The target is a bacterial cupin.

Target sequence: MSVDQHTHDQHTDGQNTDGQHQRTEQKSFSAPDETRSFERGVAEILTVGGTPIGRLTLQPGWRWSEHVKAIAGTELCEAPHFQYHVSGELGILMADGTELVARPGDVTSLPEGHDAWVIGDEPVVVVDWWGASNYAKP

Starting binder sequence: GKKKKGRLSEREIFRIFREFVKAMYKAVKKLAKKLGIPFDPNLGAEDNYYKYFKGFKGEKDARRASRRLRKKYLRRIERAQRRA

Here is the predicted structure of the unmutated complex.
């Protein structure tokens, strides 16, 4: 197969400018590279420049400790998050007792150890730049 | 207390997130080399973390790097929005 002959186009050796830095890519969450469904929610993953970026859509009534905990196998979400809040309101309780509500336009940086839930009747949509890669995986 | 709409567009915010991702890639790659841990250059920093660091030596170092960089870039966003 010609595409795999010498793997130069992948440029994984680190000395050449690789595809992560020089290729123009255009992708859309309407055609994600991966989709993970869980109760009352979905994580859609795009890999752009080698980096997974997630869009999480969480429906009203969703709570991590009710709908994701059994999949993750931990008492609290142990994935840190660095995310931009697109729509809806998300309640967040950190293990240290810190509480916050994230609203559209907010950027949140969440350490490991939190619970979260959708407030009200609007779905929550977030774009996650650290934390979606392994979200809702055993 | 957080800013609402603002001085930074979504495009500018996402550009700062992209710089964070580049910084994480470099940090995880450097840690892998320092600690003798495998690193796949075709994967981003988070995927390398889950594949090679999670549950293994270097996990704490990688988690620390993530916390430090997330704080750094969050402050960068916050400062830029306050100044706009």
């Amino acid at each position: 197969m010609s595409v795999d002959q010498h793997t130069h186009d992948q440029h994984t050796d680190g000395q050449n400018t690789d595809g992560q830095h020089q290729r123009t890519e255009q992708k859309s969450f309407s055609a994600p590279d991966e989709t993970r469904s869980f109760e009352r929610g979905v994580a859609e993953i795009l890999t752009v420049g080698g980096t997974p970026i997630g869009r999480l859509t969480l429906q009203p009534g969703w709570r991590w400790s009710e709908h994701v905990k059994a999949i993750a196998g931990t008492e609290l979400c142990e994935a840190p998050h660095f995310q931009y809040h697109v729509s809806g309101e998300l309640g967040i309780l950190m293990a240290d007792g810190t509480e916050l509500v994230a609203r559209p336009g907010d950027v949140t940086s969440l350490p490991e150890g939190h619970d979260a839930w959708v407030i009200g009747d609007e779905p929550v949509v977030v774009v996650d730049w650290w934390g979606a890669s392994n979200y809702a995986k055993p | 207390g957080k800013k609402k709409k603002g001085r930074l567009s979504e495009r500018e915010i996402f550009r700062i997130f992209r710089e964070f991702v580049k910084a994480m890639y470099k940090a995880v790659k450097k840690l892998a080399k320092k600690l003798g841990i495998p690193f796949d250059p075709n994967l981003g920093a988070e995927d390398n973390y889950y594949k090679y660091f999670k549950g293994f030596k270097g996990e704490k170092d990688a988690r620390r790097a993530s916390r430090r960089l997330r704080k750094k870039y969050l402050r960068r966003i916050e400062r830029a929005q306050r100044r706009a």

All structures and effects on binding described here are estimates from computational prediction, not measured results.

The first variant is N42F/R63M/R70H. Binder Asn42 has no stable target contact, while Arg63 forms a salt bridge with target Glu112, and Arg70 lies against target Phe82 and hydrogen-bonds to Ser109 and the Leu110 backbone. In terms of predicted binding, the variant is a large step backward from the starting design. It cannot be placed reliably on the target. Histidine may be too short to replace Arg70, although any of the replacements could be responsible.

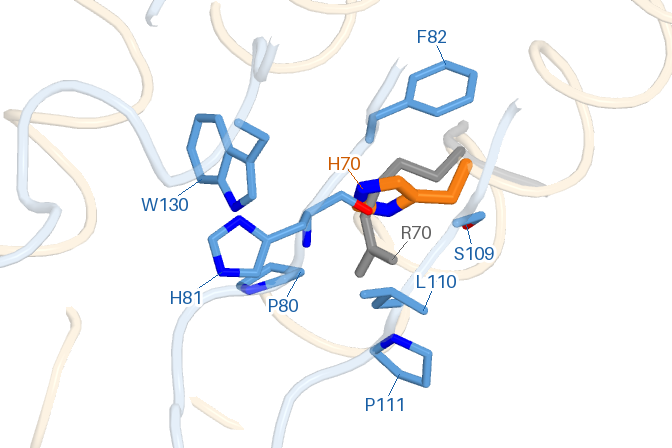
R70H (old side chain gray, new one orange) is shown with target residues in blue, including Phe82, Ser109 and Leu110. Dashes in these pictures mark polar contacts in a single prediction; only those that persist from model to model count as bonds in the text.

E10I/R70Y changes binder Arg70 along with Glu10, which touches and hydrogen-bonds to target Tyr84. Predicted binding is sharply down against the starting design. Again no dependable complex emerges. Isoleucine has no side-chain hydrogen bond to offer, and a rigid tyrosine probably cannot reproduce the reach and multiple donors of arginine.

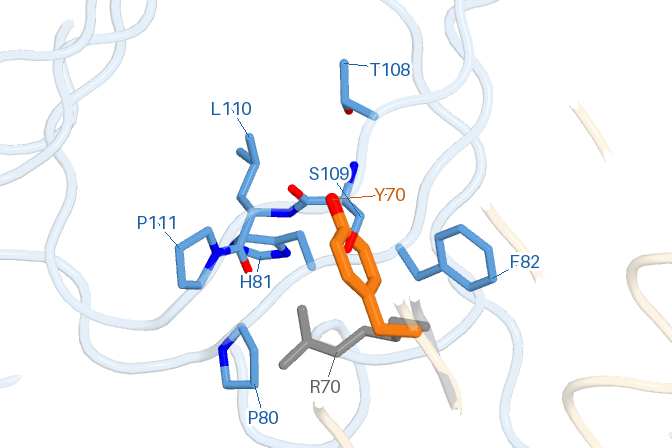
R70Y, laid onto the earlier design's pose, is shown with target Phe82, Ser109 and Leu110.

K2S/I13T replaces binder Lys2, which makes no lasting contact, and Ile13, which rests on target Tyr84. The variant and the starting design are predicted to bind about equally. Thr13 still meets Tyr84, suggesting that a smaller branched side chain suffices. Binder Glu46 adds a hydrogen bond to the target Ala132 backbone, and binder Tyr50 reaches target Ser133. Neither replacement is kept.

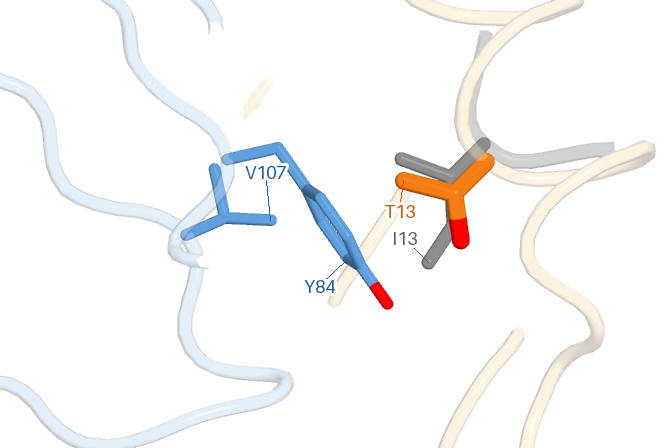
I13T is shown with target Tyr84 and Val107.

F14H/L43F alters binder Phe14, which lies against target Tyr84 and Trp129, and loop residue Leu43, which grazes target Gly50. This variant is expected to bind much less tightly than the starting design. Its position on the target is uncertain. The smaller, more polar histidine may suit the two aromatic target residues poorly, though an effect of Phe43 on the loop cannot be excluded.

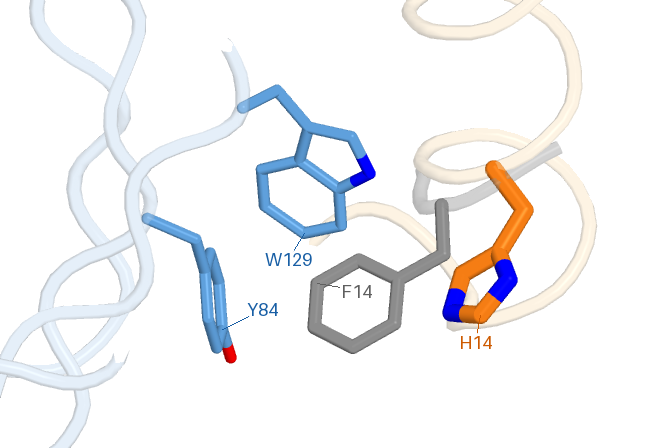
F14H is shown with target Tyr84 and Trp129.

V21S/F56R replaces binder Val21, in contact with target Thr51, and Phe56, a loop residue with no regular target partner. The computed effect on binding is negligible. Ser21 still touches Thr51, Arg56 finds no partner, and binder Phe14 gains contact with target Val127. Position 21 apparently need not be hydrophobic. The starting design is retained.

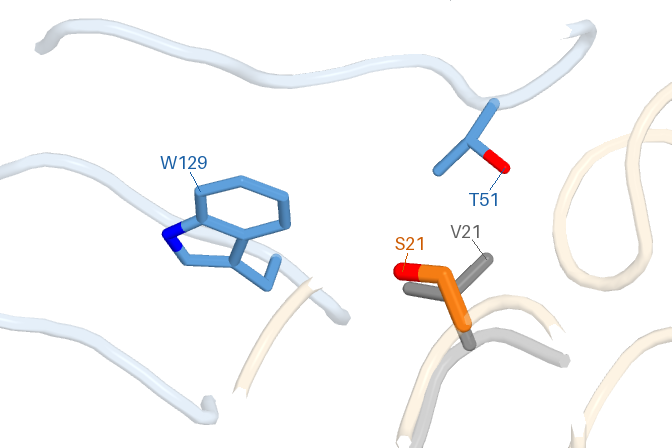
V21S is shown with target Thr51 and Trp129.

L43Q/G44Q changes the binder loop beside target Gly50, where Leu43 makes slight contact and Gly44 forms a backbone-to-backbone hydrogen bond. For predicted binding, this is a major setback relative to the starting design. No reliable binding mode is found. Glycine permits close approach and backbone angles unfavorable to other residues, so Gln44 may disturb the pairing, but its effect is not separated from that of Gln43.

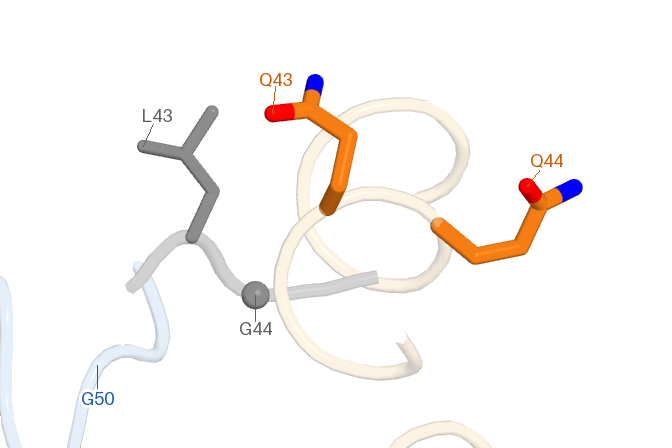
L43Q/G44Q, laid onto the earlier design's pose, is shown with target Gly50.

F14Q/E46L/L74Q replaces three binder interface residues. Phe14 contacts target Tyr84 and Trp129, and Leu74 contacts target Phe82 and Val107. Glu46 lies along target Trp130, Gly131 and Ser133, hydrogen-bonding to the backbone of the last two. Modelled binding falls far below that of the starting design. The variant has no well-defined placement, plausibly because it puts polar groups on a hydrophobic surface while removing the carboxylate that accepts backbone hydrogen bonds.

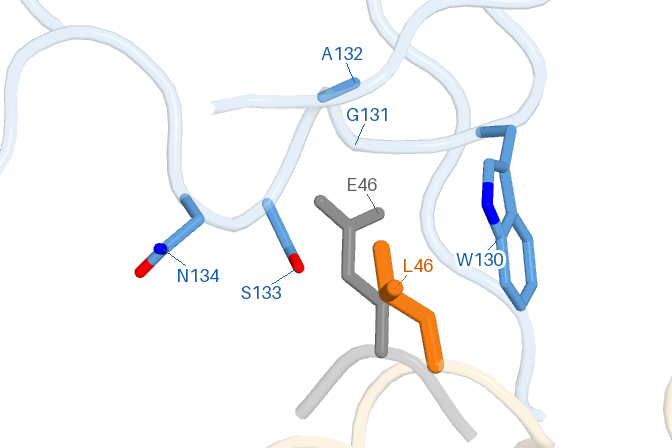
E46L is shown with target Trp130, Gly131, Ala132, Ser133 and Asn134.

K3Y/V21R changes binder Lys3, which has no persistent contact, and Val21, which touches target Thr51. The variant is predicted to bind more weakly than the starting design. Tyr3 stays unengaged, but Arg21 hydrogen-bonds to the backbone of target Val48 and Thr51 and contacts Thr51, Ile53 and Trp129. The binder also shifts on the target, suggesting that arginine is accommodated only at a cost to the overall fit.

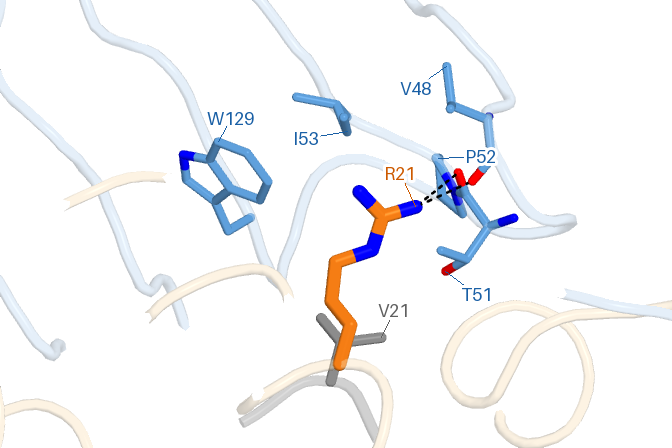
V21R is shown with target Val48, Thr51, Ile53 and Trp129.

K4Q/E10R/F20L replaces binder Lys4, which lacks a target partner, Glu10, hydrogen-bonded to target Tyr84, and Phe20, which touches target Phe82 and Trp130. The variant is expected to bind far less tightly than the starting design. The prediction does not settle on a complex. Leucine may underfill the space between the two target rings, and the charge reversal at position 10 may also contribute.

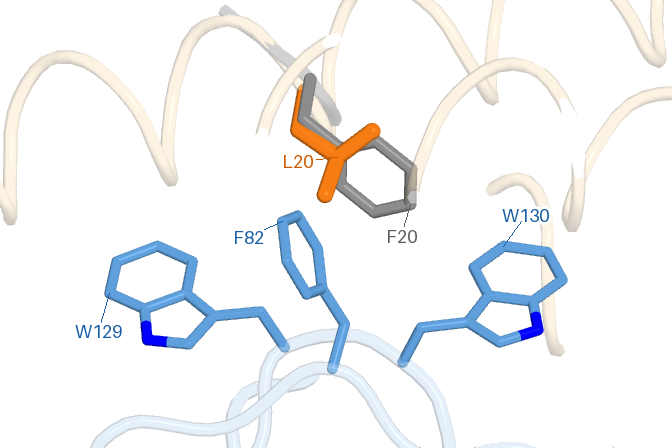
F20L, laid onto the earlier design's pose, is shown with target Phe82, Trp129 and Trp130.

E10Q/S66N changes binder Glu10 and Ser66, which touch and hydrogen-bond to target Tyr84 and Trp130, respectively. The prediction is a gain for binding, and the variant becomes the best design so far. Gln10 and Asn66 keep their contacts but lose both hydrogen bonds, which therefore seem dispensable. Binder Phe14 now reaches target Val127, and binder Tyr49 reaches Trp130. Closer packing may explain the gain, which cannot be assigned to either replacement.

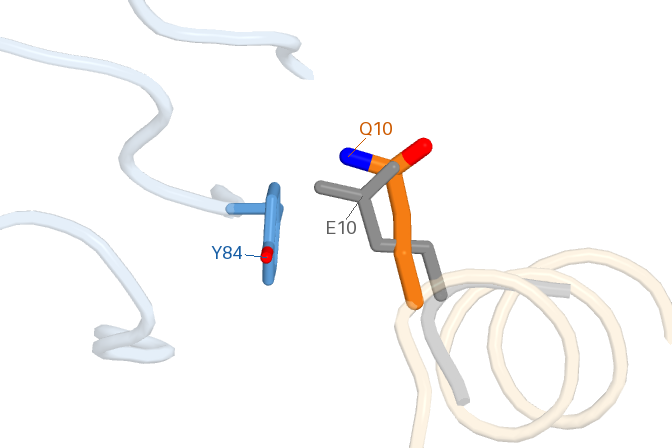
E10Q is shown with target Tyr84.

M24F/R63L replaces binder Met24, which rests on target Trp130, and Arg63, salt-bridged to target Glu112. In predicted binding, it is a long step back from the best design so far. Leu63 touches target Pro80 in place of Glu112. Phe24 still meets Trp130, but binder Phe20 and Ala45 no longer do, so the rigid ring may crowd its neighbors away from the tryptophan. The lost salt bridge is another possible factor.

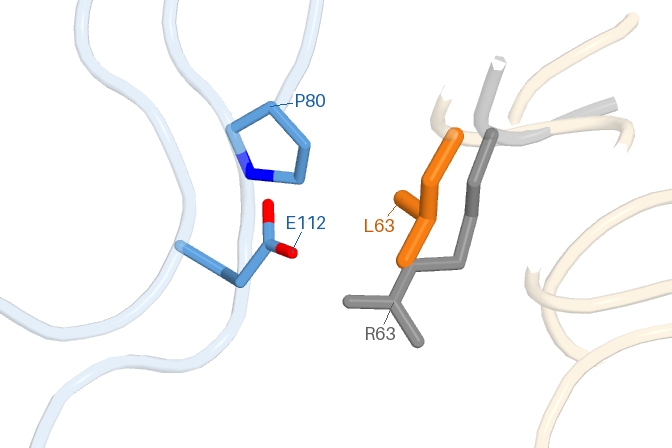
R63L is shown with target Pro80 and Glu112.

F14H/E46K alters binder Phe14, now against target Tyr84, Val127 and Trp129, and Glu46, bonded to the backbone of target Gly131 and Ser133. Computed binding is steeply down from the best design so far. The binder cannot be positioned with confidence. Lysine cannot accept hydrogen bonds as glutamate does, but F14H also appeared in an earlier poor variant, so either replacement may be responsible.

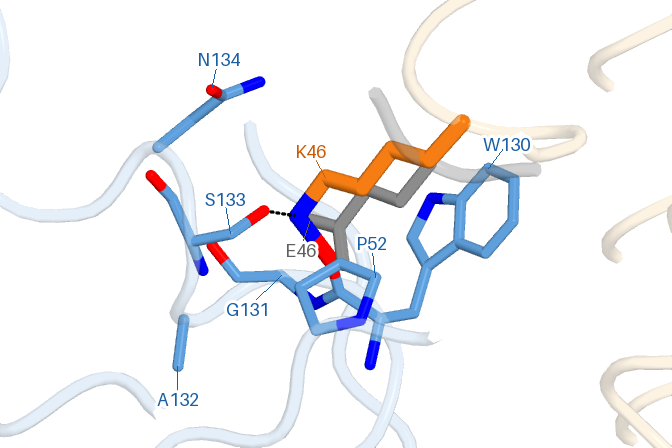
E46K is shown with target Trp130, Gly131, Ala132 and Ser133.

V21Q/E59D/R82A changes binder Val21, beside target Thr51, together with Glu59 and Arg82, third-helix residues without stable target contacts. The variant is predicted to bind more tightly than the best design so far and takes its place. Gln21 keeps Thr51, adds target Trp129 and hydrogen-bonds to the target Pro52 backbone, while Asp59 and Ala82 remain unengaged. Glutamine may offer useful reach that serine lacks without the bulk of arginine, though it is not tested alone. Binder Glu46 gains a bond to the target Ala132 backbone. Binder Arg63 loses its salt bridge to target Glu112, suggesting that this pairing is not essential.

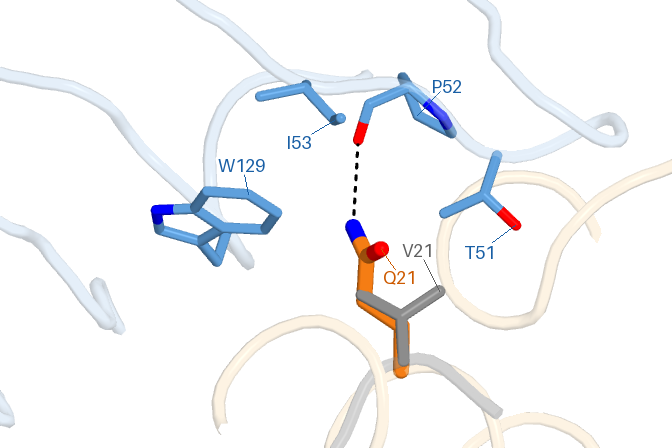
V21Q is shown with target Thr51, Pro52, Ile53 and Trp129.

I37V/E78Q replaces binder Ile37, in a loop, and Glu78, in the third helix, neither of which regularly touches the target. The variant is expected to bind about as tightly as the best design so far. The new residues also stay out of contact, and a hydrogen bond from binder Arg18 to the target Val48 backbone brings no evident benefit. The variant is not carried forward.

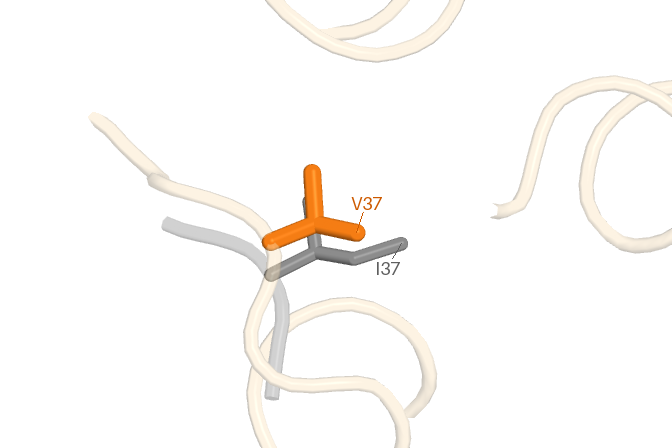
I37V is shown, with no target residue close enough to be drawn.

K29R/N42Q changes binder Lys29, which in the current design forms a salt bridge with target Asp18, and Asn42, which skims target Gly50. The predicted change in binding is negligible. Arg29 does not maintain the bridge, Gln42 remains marginal, and binder Glu46 loses its bond to target Ala132. These interactions seem to matter little, and the best design so far stands.

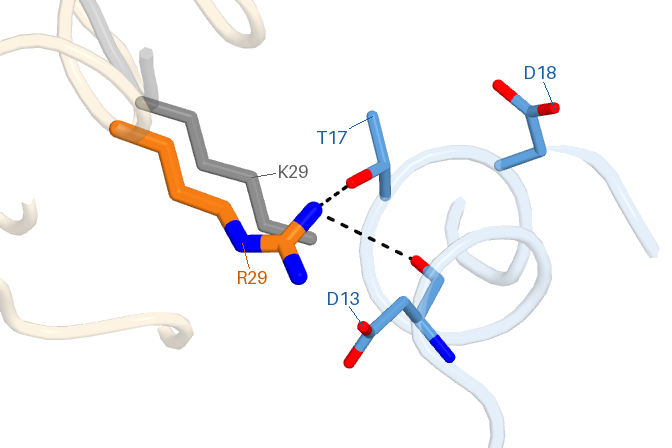
K29R is shown with target Asp13, Thr17 and Asp18.

E46R/D47E replaces binder Glu46, bonded to the backbone of target Gly131, Ala132 and Ser133, and Asp47, hydrogen-bonded to Ser133. For modelled binding, this is a large step down from the best design so far. Arg46 touches target Pro52 and Trp130 and bonds to Ser133, but the backbone bonds disappear. Glu47 meets Pro52 instead of Ser133, and binder Tyr49 leaves Trp130. The target loop seems to prefer the original acidic pair.

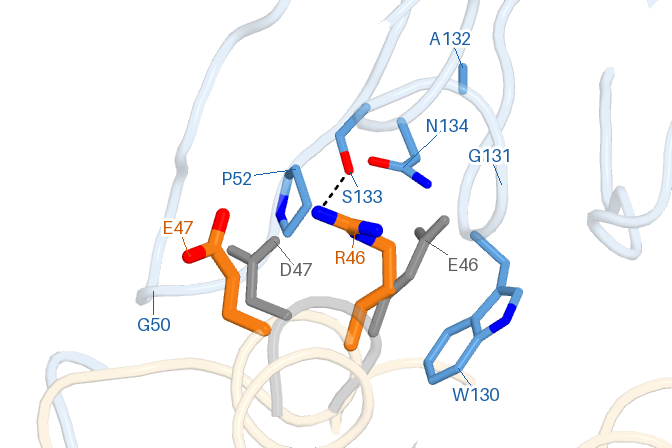
E46R/D47E is shown with target Pro52, Trp130, Gly131, Ala132 and Ser133.

F14Y/E46R changes binder Phe14, against target Tyr84, Val127 and Trp129, and Glu46, along the target loop from Gly131 to Ser133. Predicted binding is far below that of the best design so far. Tyr14 preserves the contacts of phenylalanine. Arg46 hydrogen-bonds to target Ser133 and the Trp130 and Gly131 backbone, while binder Asp47 loses its bond to Ser133. Arginine, a donor, probably cannot stand in for an acceptor here even when it finds partners, although the tyrosine hydroxyl may also carry a cost.

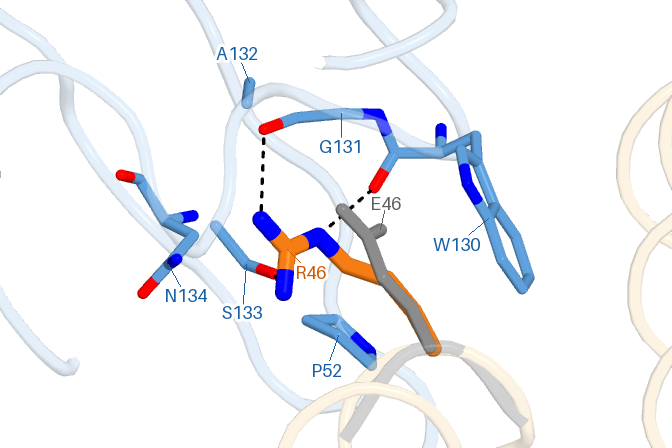
E46R is shown with target Pro52, Trp130, Gly131, Ser133 and Asn134.

S9L/E78Q replaces binder Ser9, in the first helix, and Glu78, both without lasting target contacts. The prediction is a gain for binding over the best design so far, and both replacements are kept. Neither new residue engages the target. Binder Gln81 gains a hydrogen bond to the target Gly105 backbone, while binder Phe14 and Tyr49 lose target Val127 and Trp130, respectively. E78Q was neutral alongside I37V, which hints at a role for Leu9, but the contacts do not clearly explain the result.

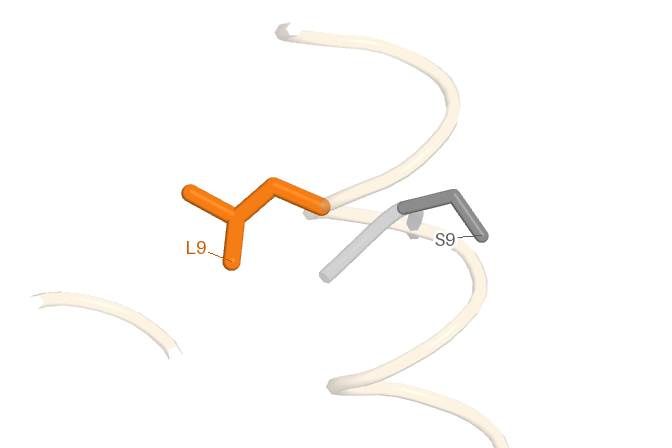
S9L is shown, with no target residue close enough to be drawn.

This variant is the best overall and carries S9L/E10Q/V21Q/E59D/S66N/E78Q/R82A. Its interface is confidently modelled, and it is predicted to bind much better than the starting design.

Final binder sequence: GKKKKGRLLQREIFRIFREFQKAMYKAVKKLAKKLGIPFDPNLGAEDNYYKYFKGFKGDKDARRANRRLRKKYLRRIQRAQARA

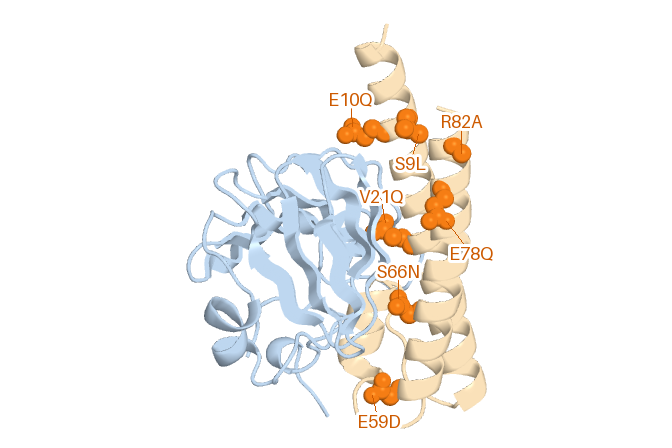
The final complex is shown with the target in pale blue, the binder in pale orange and side chains that differ from the start as orange spheres.

The predictions favor a binder that covers the target's Phe82, Tyr84, Val107, Trp129 and Trp130 with hydrophobic side chains. Binder Phe14, Phe17, Phe20 and Met24 do this from the first helix, and Tyr73, Leu74 and Ile77 from the third. Around them, the predictions favor Glu46 and Asp47 as acceptors for the target's Gly131 to Ser133 loop, Gly44 for backbone pairing with target Gly50, and Arg70 across target Phe82 and Ser109. Neutral amides suit binder positions 10, 21 and 66, although the bond from Gln21 to target Pro52 does not persist in the final model. Binder position 13 tolerates threonine, and the salt bridges to target Asp18 and Glu112 appear optional.

The predictions disfavor basic or hydrophobic residues at binder position 46, more polar ones at 14 and 74, arginine at 21, and the replacements tried at 20, 24, 44 and 70. Because every variant combines replacements, these preferences remain inferences about the individual positions.